# Recognition of a conjugative transposon protein by a minibinder

The starting design, a 91-residue minibinder, sets a helix and several strands against a conjugative transposon protein from Bacillota. All structures and outcomes described here are computed predictions that no experiment has verified.

Target sequence: MELKYVVPNMEKTFGNLEYAGEGNIEQRRVNGRNTILSRSYNLYSDIQRADDIIVILPVEAGEKHFEVEKRVKLINSRITAEGYKIGNRGFTNYILHADDMIEA

Starting design: SIFESEKVKFKVEKEGDYLLVTVTAKSPEDEDLLSKFRKKVYRRFAKEPGGPPKMKSREAEDGNLLLVFFKEKYEKKALEIIKDFLKELSQ

This is the structural model for those sequences.
């Protein structure tokens, strides 16, 4: 079963979010074709400075093109956490999910 | 390798397929420099299709560390970013 998520008070939890660059594109092979499932982006929070923040947007939100450090806001955000490794070092990533991301 | 000023230290190590850069502020007053370095990395990778390197903060007994995991192919760029940052601090 899928893990539960948290709907945060975004202002108190993350403060101002800034665009920090492109992330990964999730794709799946469906009926012999690659289909984009979601796009992720890197964000920076002036409050949650400890780790990378990643937001995952549905394909319906479209491709996002912001300059780095542009203030952004998320629509209908919720949080999950997942384990991640870089080499033999383990980390926790906080993953934001949102319906859209727009200029703040 | 070590690159430093009176305020900040960069330790550069090869770790597997990554160049690991560990950034340490030399005093609590200088911890904002870790955030400034993180932002410089974001700016320098703004046009890279794969995005910025992974960056992680760690709490240590003597202060916070910023870990930056540059892919091996970016070794030259990583060193340039460090040297540029240190040059800017000295001005």
């Amino acid at each position: 079963m899928e893990l539960k998520y948290v709907v945060p008070n975004m202002e108190k939890t993350f403060g101002n979010l800034e665009y920090a660059g492109e992330g990964n594109i999730e794709q799946r092979r469906v009926n012999g074709r690659n289909t984009i499932l979601s796009r992720s982006y890197n964000l920076y929070s002036d409050i949650q400075r400890a780790d990378d923040i990643i937001v995952i947007l549905p394909v319906e939100a479209g491709e996002k093109h912001f300059e780095v450090e542009k203030r952004v806001k998320l629509i209908n955000s919720r949080i999950t956490a997942e384990g991640y490794k870089i080499g033999n070092r383990g980390f926790t990533n906080y993953i934001l999910h949102a319906d859209d991301m727009i200029e703040a | 390798s070590i690159f430093e000023s009176e305020k900040v230290k960069f330790k550069v190590e090869k770790e597997g397929d990554y160049l690991l850069v560990t950034v340490t502020a030399k005093s609590p007053e200088d911890e904002d420099l870790l955030s400034k370095f993180r932002k410089k990395v974001y700016r320098r990778f703004a046009k890279e299709p794969g995005g910025p390197p992974k960056m992680k903060s760690r709490e240590a007994e003597d202060g916070n560390l910023l870990l930056v995991f540059f892919k091996e192919k970016y070794e030259k760029k990583a060193l340039e970013i460090i040297k540029d940052f240190l040059k800017e601090l000295s001005q």

On the binder's first helix, Arg38, Lys39 and Tyr42 gather around target Tyr44, while Arg38, Lys39 and Arg43 form salt bridges with target Asp52, Glu18 and Glu69, respectively. The binder's fourth strand makes backbone hydrogen bonds through Met55 and Ser57 to target Asp52 and Ala50. On the fifth strand, Phe69 rests against target Ile86, Arg89 and Phe91. This design is the first running best.

## Round 1: Glu39 and Val57

Glutamate in place of Lys39 and valine in place of Ser57 give a large predicted loss. The new complex cannot be placed reliably, but the first mutation puts an acid where lysine pairs with target Glu18, suggesting repulsion. The second removes a hydroxyl beside target Arg49 and Ala50. Either could be responsible.

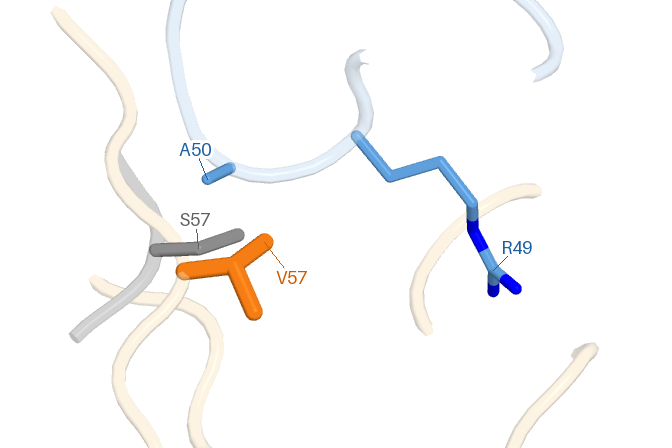
Valine in place of Ser57 near target Arg49 and Ala50, with the old side chain gray, the new one orange and target residues blue. Each close-up shows one of several predicted models, with close polar atoms joined by dashes; a bond that most other predictions lack is treated as absent in the text.

## Round 2: Glu32, Val46 and Gln56

Glutamate in place of Asp32, valine in place of Ala46 and glutamine in place of Lys56 are predicted to impair binding. Binder Asp32 has no steady partner, Ala46 touches target Val68, and Lys56 reaches target Asp51, Phe91 and Asn93. Without a dependable structure, the cause remains open.

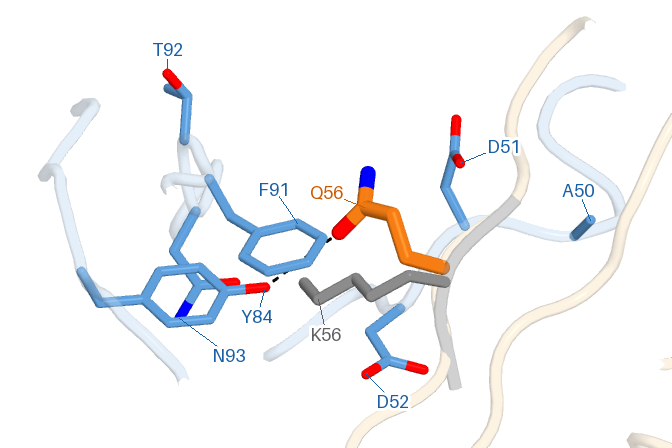
Glutamine in place of Lys56, with target Asp51, Phe91 and Asn93.

## Round 3: Gln15 and Leu46

With glutamine in place of Glu15 and leucine in place of Ala46, the modelled interaction gets much weaker. Glutamine cannot keep the salt bridge to target Arg89, and leucine may be too bulky beside target Val68, although the variant's placement is too uncertain to confirm crowding.

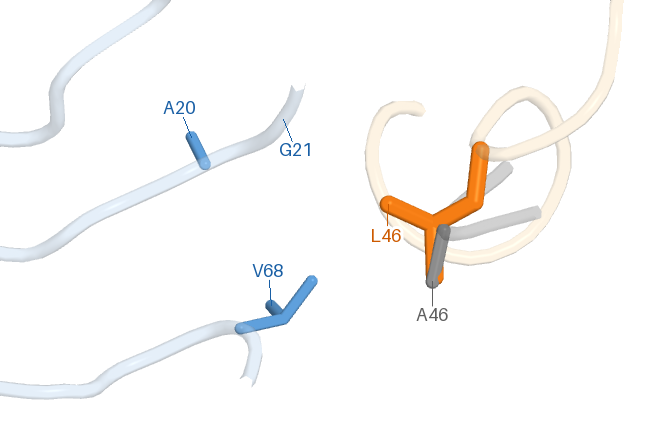
Leucine in place of Ala46, with target Ala20, Gly21 and Val68.

## Round 4: Phe42, Glu52 and Met56

The modelled interface deteriorates sharply with phenylalanine in place of Tyr42, glutamate in place of Pro52 and methionine in place of Lys56. The binder gives up a hydroxyl near target Tyr44, a rigid proline against target Asn42 and a hydrogen-bond donor to target Asn93. No trustworthy arrangement emerges to distinguish these effects.

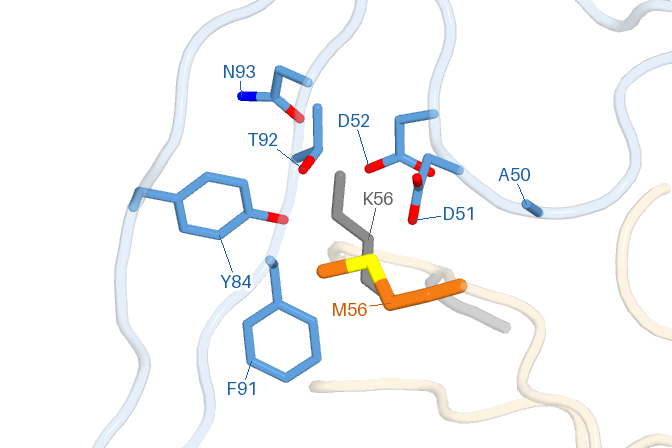
Methionine in place of Lys56, with target Asp51, Phe91 and Asn93.

## Round 5: Gln38 and Glu58

Glutamine in place of Arg38 and glutamate in place of Arg58 leave predicted binding about the same. Binder Gln38 stays against target Tyr44 and hydrogen-bonds to the backbone of target Ala50, while position 58 loses its contact with target Phe91. The salt bridge to target Asp52 passes to binder Lys54, which may compensate. Neither mutation is kept.

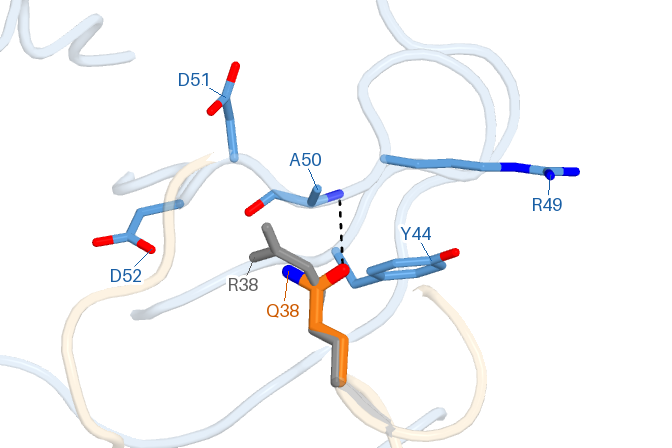
Glutamine in place of Arg38, with target Tyr44, Ala50 and Asp52.

## Round 6: Ile42 and Ser58

Isoleucine in place of Tyr42 and serine in place of Arg58 make little predicted difference and are not retained. Isoleucine still covers target Ala20 and Tyr44, suggesting that nonpolar bulk can substitute for the ring. Serine finds no lasting partner, while binder Ser57 gains a hydrogen bond to target Asp51.

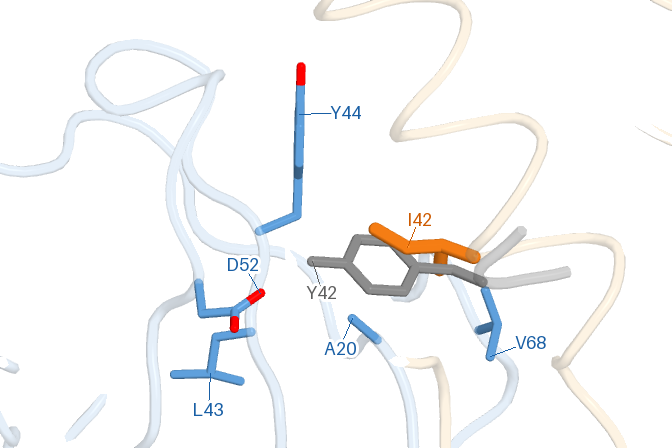
Isoleucine in place of Tyr42, with target Ala20 and Tyr44.

## Round 7: Trp38, Tyr54 and Gln58

Tryptophan in place of Arg38, tyrosine in place of Lys54 and glutamine in place of Arg58 bring a predicted loss. Three positive charges disappear near the target's acidic Asp51 and Asp52, and two bulky rings need room. Both explanations are tentative, since the binder's position is unresolved.

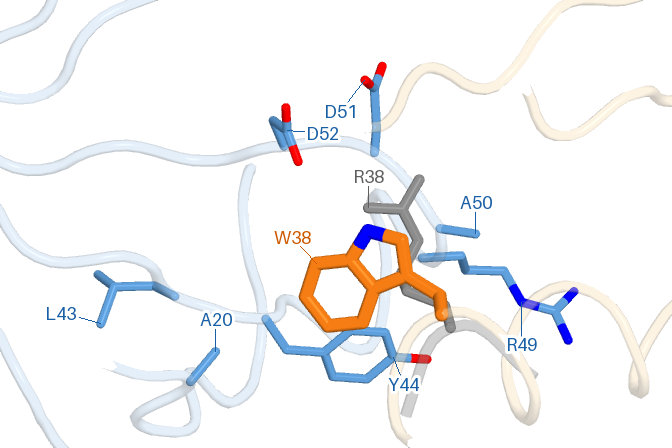
Tryptophan in place of Arg38, with target Tyr44, Asp51 and Asp52.

## Round 8: Tyr51 and Val69

The modelled interaction gets weaker with tyrosine in place of Gly51 and valine in place of Phe69. No firm geometry results, but valine probably cannot span target Ile86, Arg89 and Phe91 as the ring does. Losing glycine may also strain the binder loop near target Glu22.

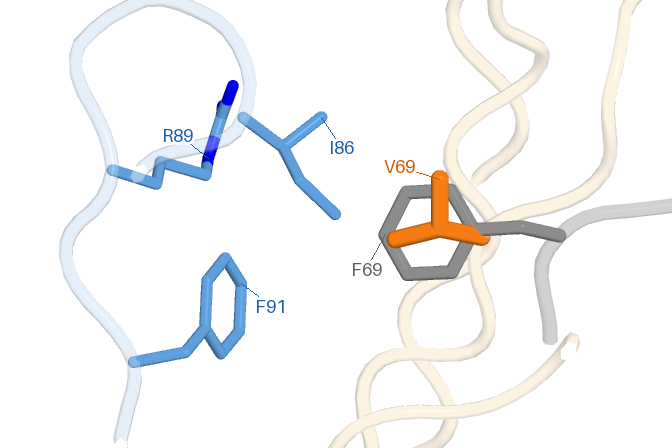
Valine in place of Phe69, with target Ile86, Arg89 and Phe91.

## Round 9: Trp15 and Val39

Tryptophan in place of Glu15 and valine in place of Lys39 are predicted to impair binding severely. Neither can keep the original salt bridges, to target Arg89 and Glu18 respectively, and the complex is poorly defined. Together with round 1, this suggests that binder Lys39 matters, without isolating it.

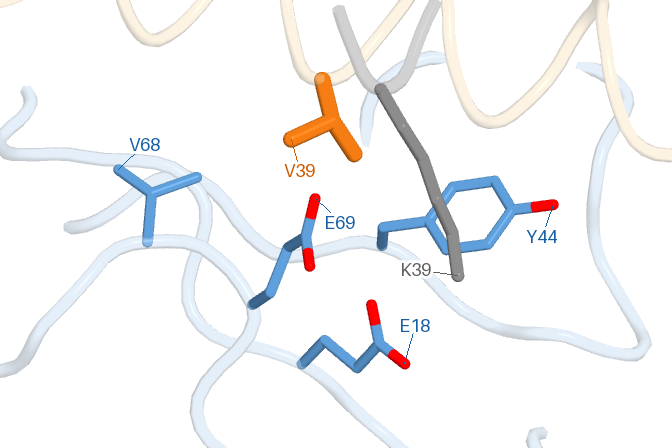
Valine in place of Lys39, with target Glu18 and Tyr44.

## Round 10: Glu35 and Ile55

Glutamate in place of Ser35 and isoleucine in place of Met55 bring a predicted gain. Where serine only grazes target Tyr44 and Arg49, the longer glutamate hydrogen-bonds to the first and lies against the second. Isoleucine, whose branched side chain favors strands, pairs backbone to backbone with target Asp52. These contacts apparently outweigh the lost salt bridge from binder Arg38, and both mutations enter the running best.

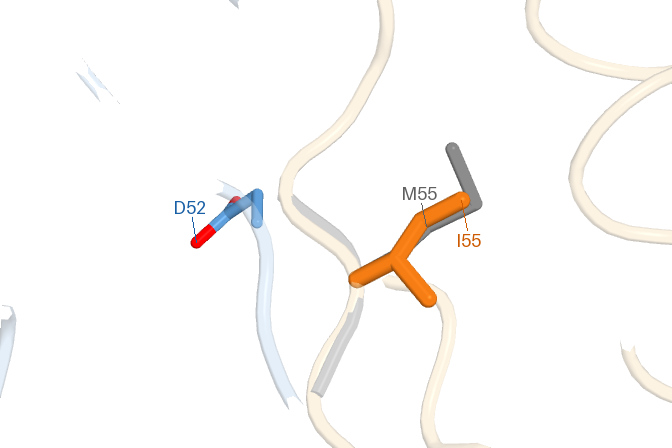
Isoleucine in place of Met55, with target Asp52.

## Round 11: Val42, Lys51 and Gln58

Valine in place of Tyr42, lysine in place of Gly51 and glutamine in place of Arg58 produce a large predicted loss. Valine may be too small to cover target Ala20 and Tyr44 as isoleucine can, and glutamine forfeits the salt bridge that binder Arg58 now makes with target Asp51. The new contacts cannot be read reliably.

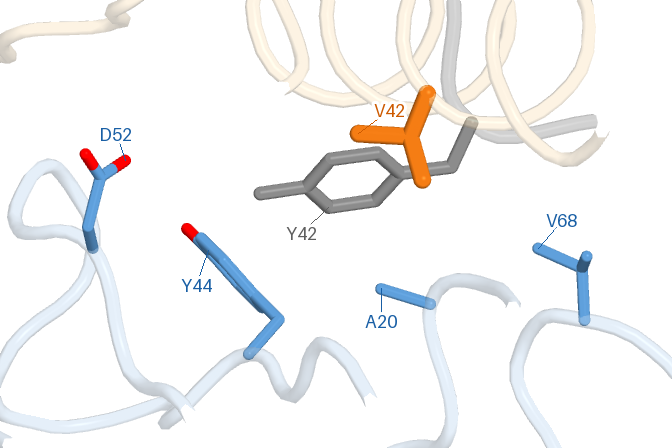
Valine in place of Tyr42, with target Ala20 and Tyr44.

## Round 12: Ala20 and Asn49

With alanine in place of Leu20 and asparagine in place of Pro49, the modelled interface deteriorates greatly. The original residues only brush target Arg89 and Glu22, and elsewhere binder Pro52 leaves target Gly21. Such small changes do not explain the result; the binder's own fold may suffer.

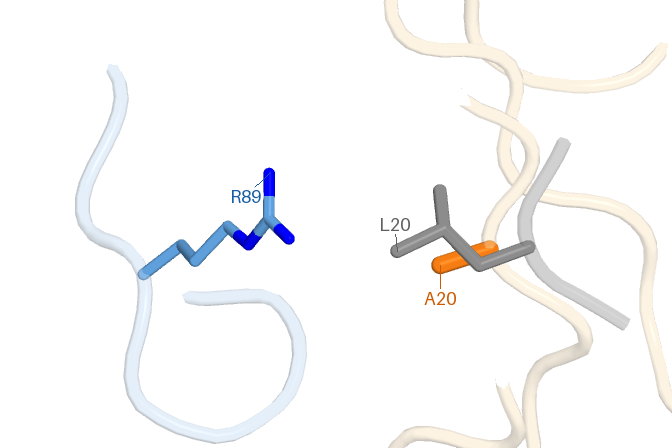
Alanine in place of Leu20, with target Arg89.

## Round 13: Leu38 and Leu69

Leucine in place of both Arg38 and Phe69 is predicted to impair binding. Binder Leu38 touches target Tyr44 and Ala50 but lacks arginine's hydrogen bonds to the target backbone. Binder Leu69 retains target Ile86 and Phe91 but loses Arg89. That target arginine now lies close to binder Arg58, a possible source of repulsion.

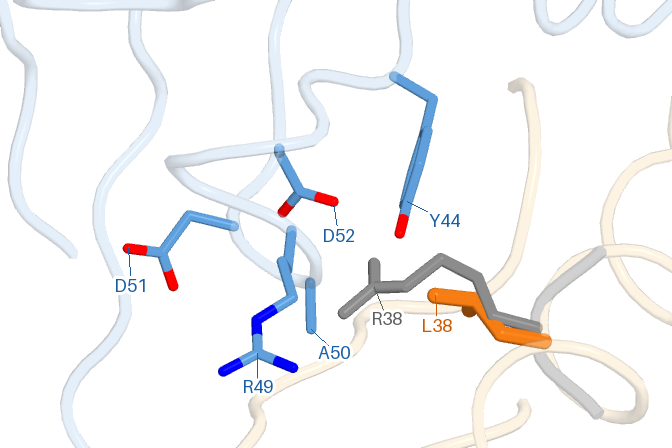
Leucine in place of Arg38, with target Tyr44, Arg49 and Ala50.

## Round 14: Lys38, Val55 and Met69

Lysine in place of Arg38, valine in place of Ile55 and methionine in place of Phe69 make the modelled interaction far weaker. Although conservative, the mutations leave no convincing complex. Lysine offers fewer hydrogen bonds to target Arg49 and Ala50, valine trims the pairing strand, and methionine lacks a flat face for target Phe91.

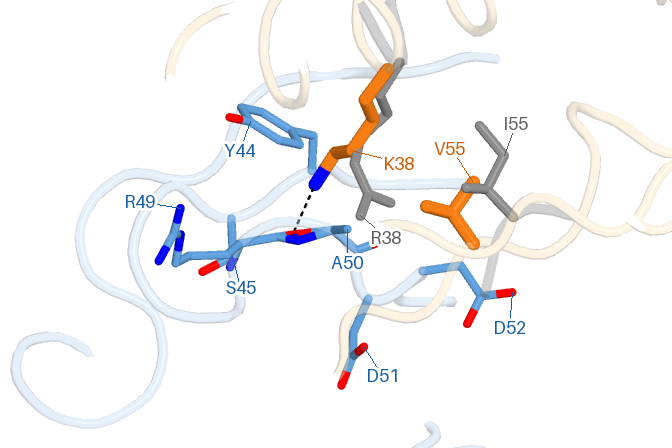
Lysine in place of Arg38 and valine in place of Ile55, with target Tyr44, Ala50 and Asp52.

## Round 15: Arg51 and Lys55

Arginine in place of Gly51 and lysine in place of Ile55 yield a predicted loss. The binder shifts, with Arg51 reaching target Asn24 and Ile54, and Lys55 bonding to the backbone of target Glu22. The new contacts seem not to repay the lost strand pairing with target Asp52.

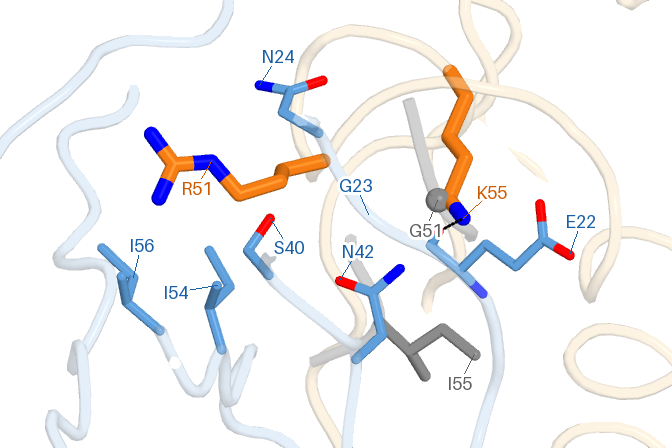
Arginine in place of Gly51 and lysine in place of Ile55 near target Glu22, Asn24 and Ile54, with the old binder superimposed on the new pose.

## Round 16: Leu53 and Thr56

Leucine in place of Pro53 and threonine in place of Lys56 are predicted to improve binding, and both are carried forward. Unlike proline, leucine reaches target Ile86 and has a backbone NH available for bonding. Threonine hydrogen-bonds to the backbone of target Ala50, giving up lysine's wider contacts. The binder shifts, and its Ala46 pairs with the backbone of target Glu22. Both new residues suit a strand, which may help.

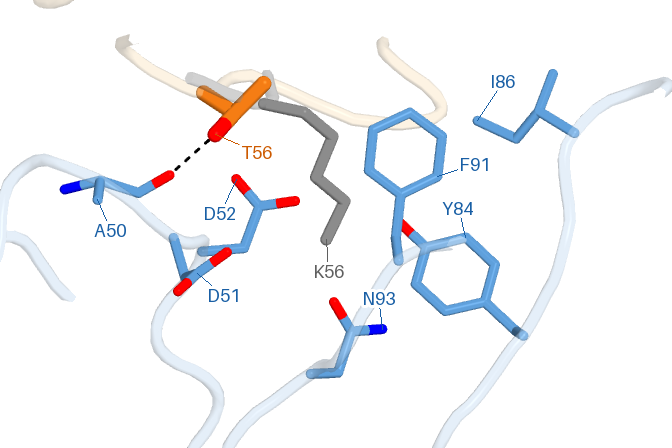
Threonine in place of Lys56, with target Ala50, Asp51 and Phe91.

## Round 17: Trp15, Glu17 and Val38

With tryptophan in place of Glu15, glutamate in place of Asp17 and valine in place of Arg38, the modelled interaction gets stronger. Tryptophan surrenders the salt bridge to target Arg89, and binder Glu17 has no steady contact. Valine sits against target Ala50, perhaps leaving room for its neighbors: binder Glu35 now forms a salt bridge with target Arg49, and binder Ile55 regains backbone pairing with target Asp52. All three mutations join the running best.

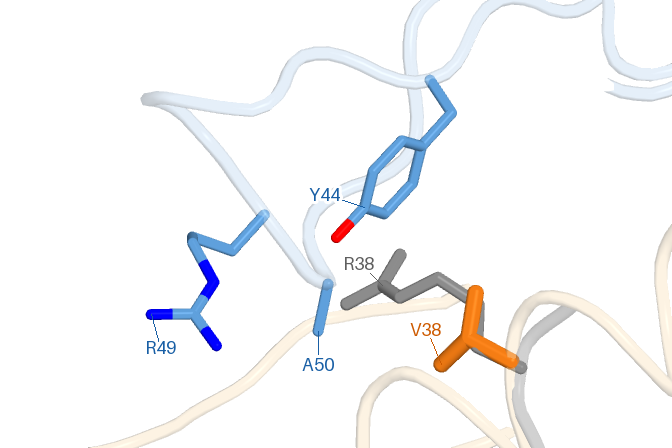
Valine in place of Arg38, with target Tyr44, Arg49 and Ala50.

## Round 18: Tyr54 and Thr57

Tyrosine in place of Lys54 and threonine in place of Ser57 cause a large predicted loss. By now binder Lys54 lies along target Tyr84, Ile86 and Phe91, with a salt bridge to target Asp52 and a hydrogen bond to target Asn93. A neutral ring probably cannot reproduce this, and threonine may disturb the backbone bond to target Asp51. The variant's geometry remains uncertain.

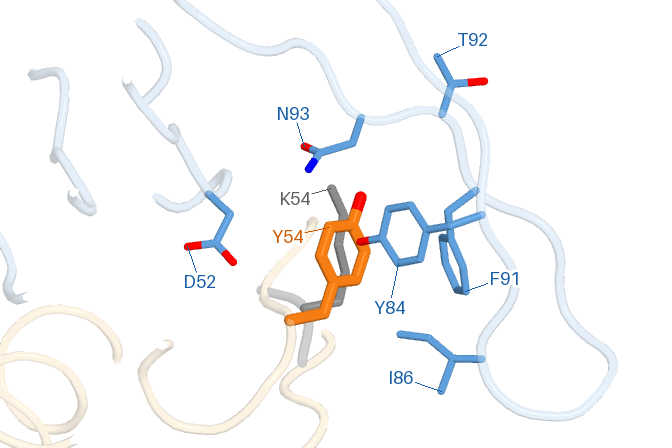
Tyrosine in place of Lys54, with target Asp52, Tyr84, Phe91 and Asn93.

## What the target asks of a binder

The best design overall comes from round 17 and includes the mutations of rounds 10 and 16, for a large predicted gain over the start.

Final design: SIFESEKVKFKVEKWGEYLLVTVTAKSPEDEDLLEKFVKKVYRRFAKEPGGPLKITSREAEDGNLLLVFFKEKYEKKALEIIKDFLKELSQ

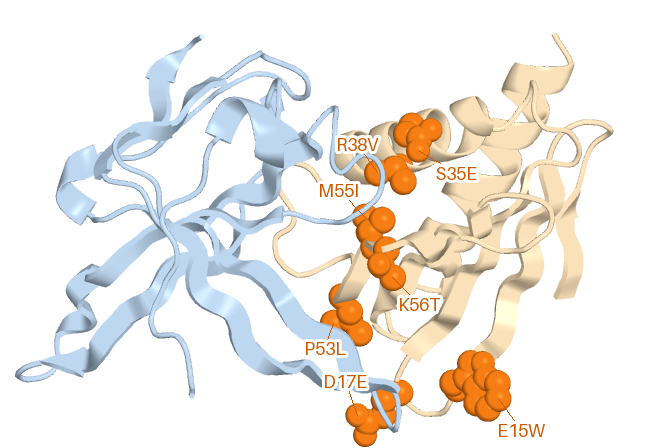
The final complex, with the target pale blue, the binder pale orange and side chains that differ from the start as orange spheres.

The predictions favor strand-forming residues at binder positions 53 to 57, with backbone bonds to target Asp51, Asp52 and Tyr84. Nonpolar side chains suit positions 53 and 55, lysine suits 54, and small hydroxyl-bearing residues suit 56 and 57. On the binder's helix, they favor an acid at 35 for target Arg49, a compact residue at 38, positive charges at 39 and 43 for target Glu18 and Glu69, and nonpolar bulk at 42 for target Ala20 and Tyr44. Binder Phe69 supplies a broad ring for target Ile86, Arg89 and Phe91.

Predicted losses accompany replacing binder Lys39, Gly51, Lys54, Ser57 or Phe69, enlarging Ala46, or changing Leu20 and Pro49 together. Because every round combines mutations, these preferences are inferences about individual positions.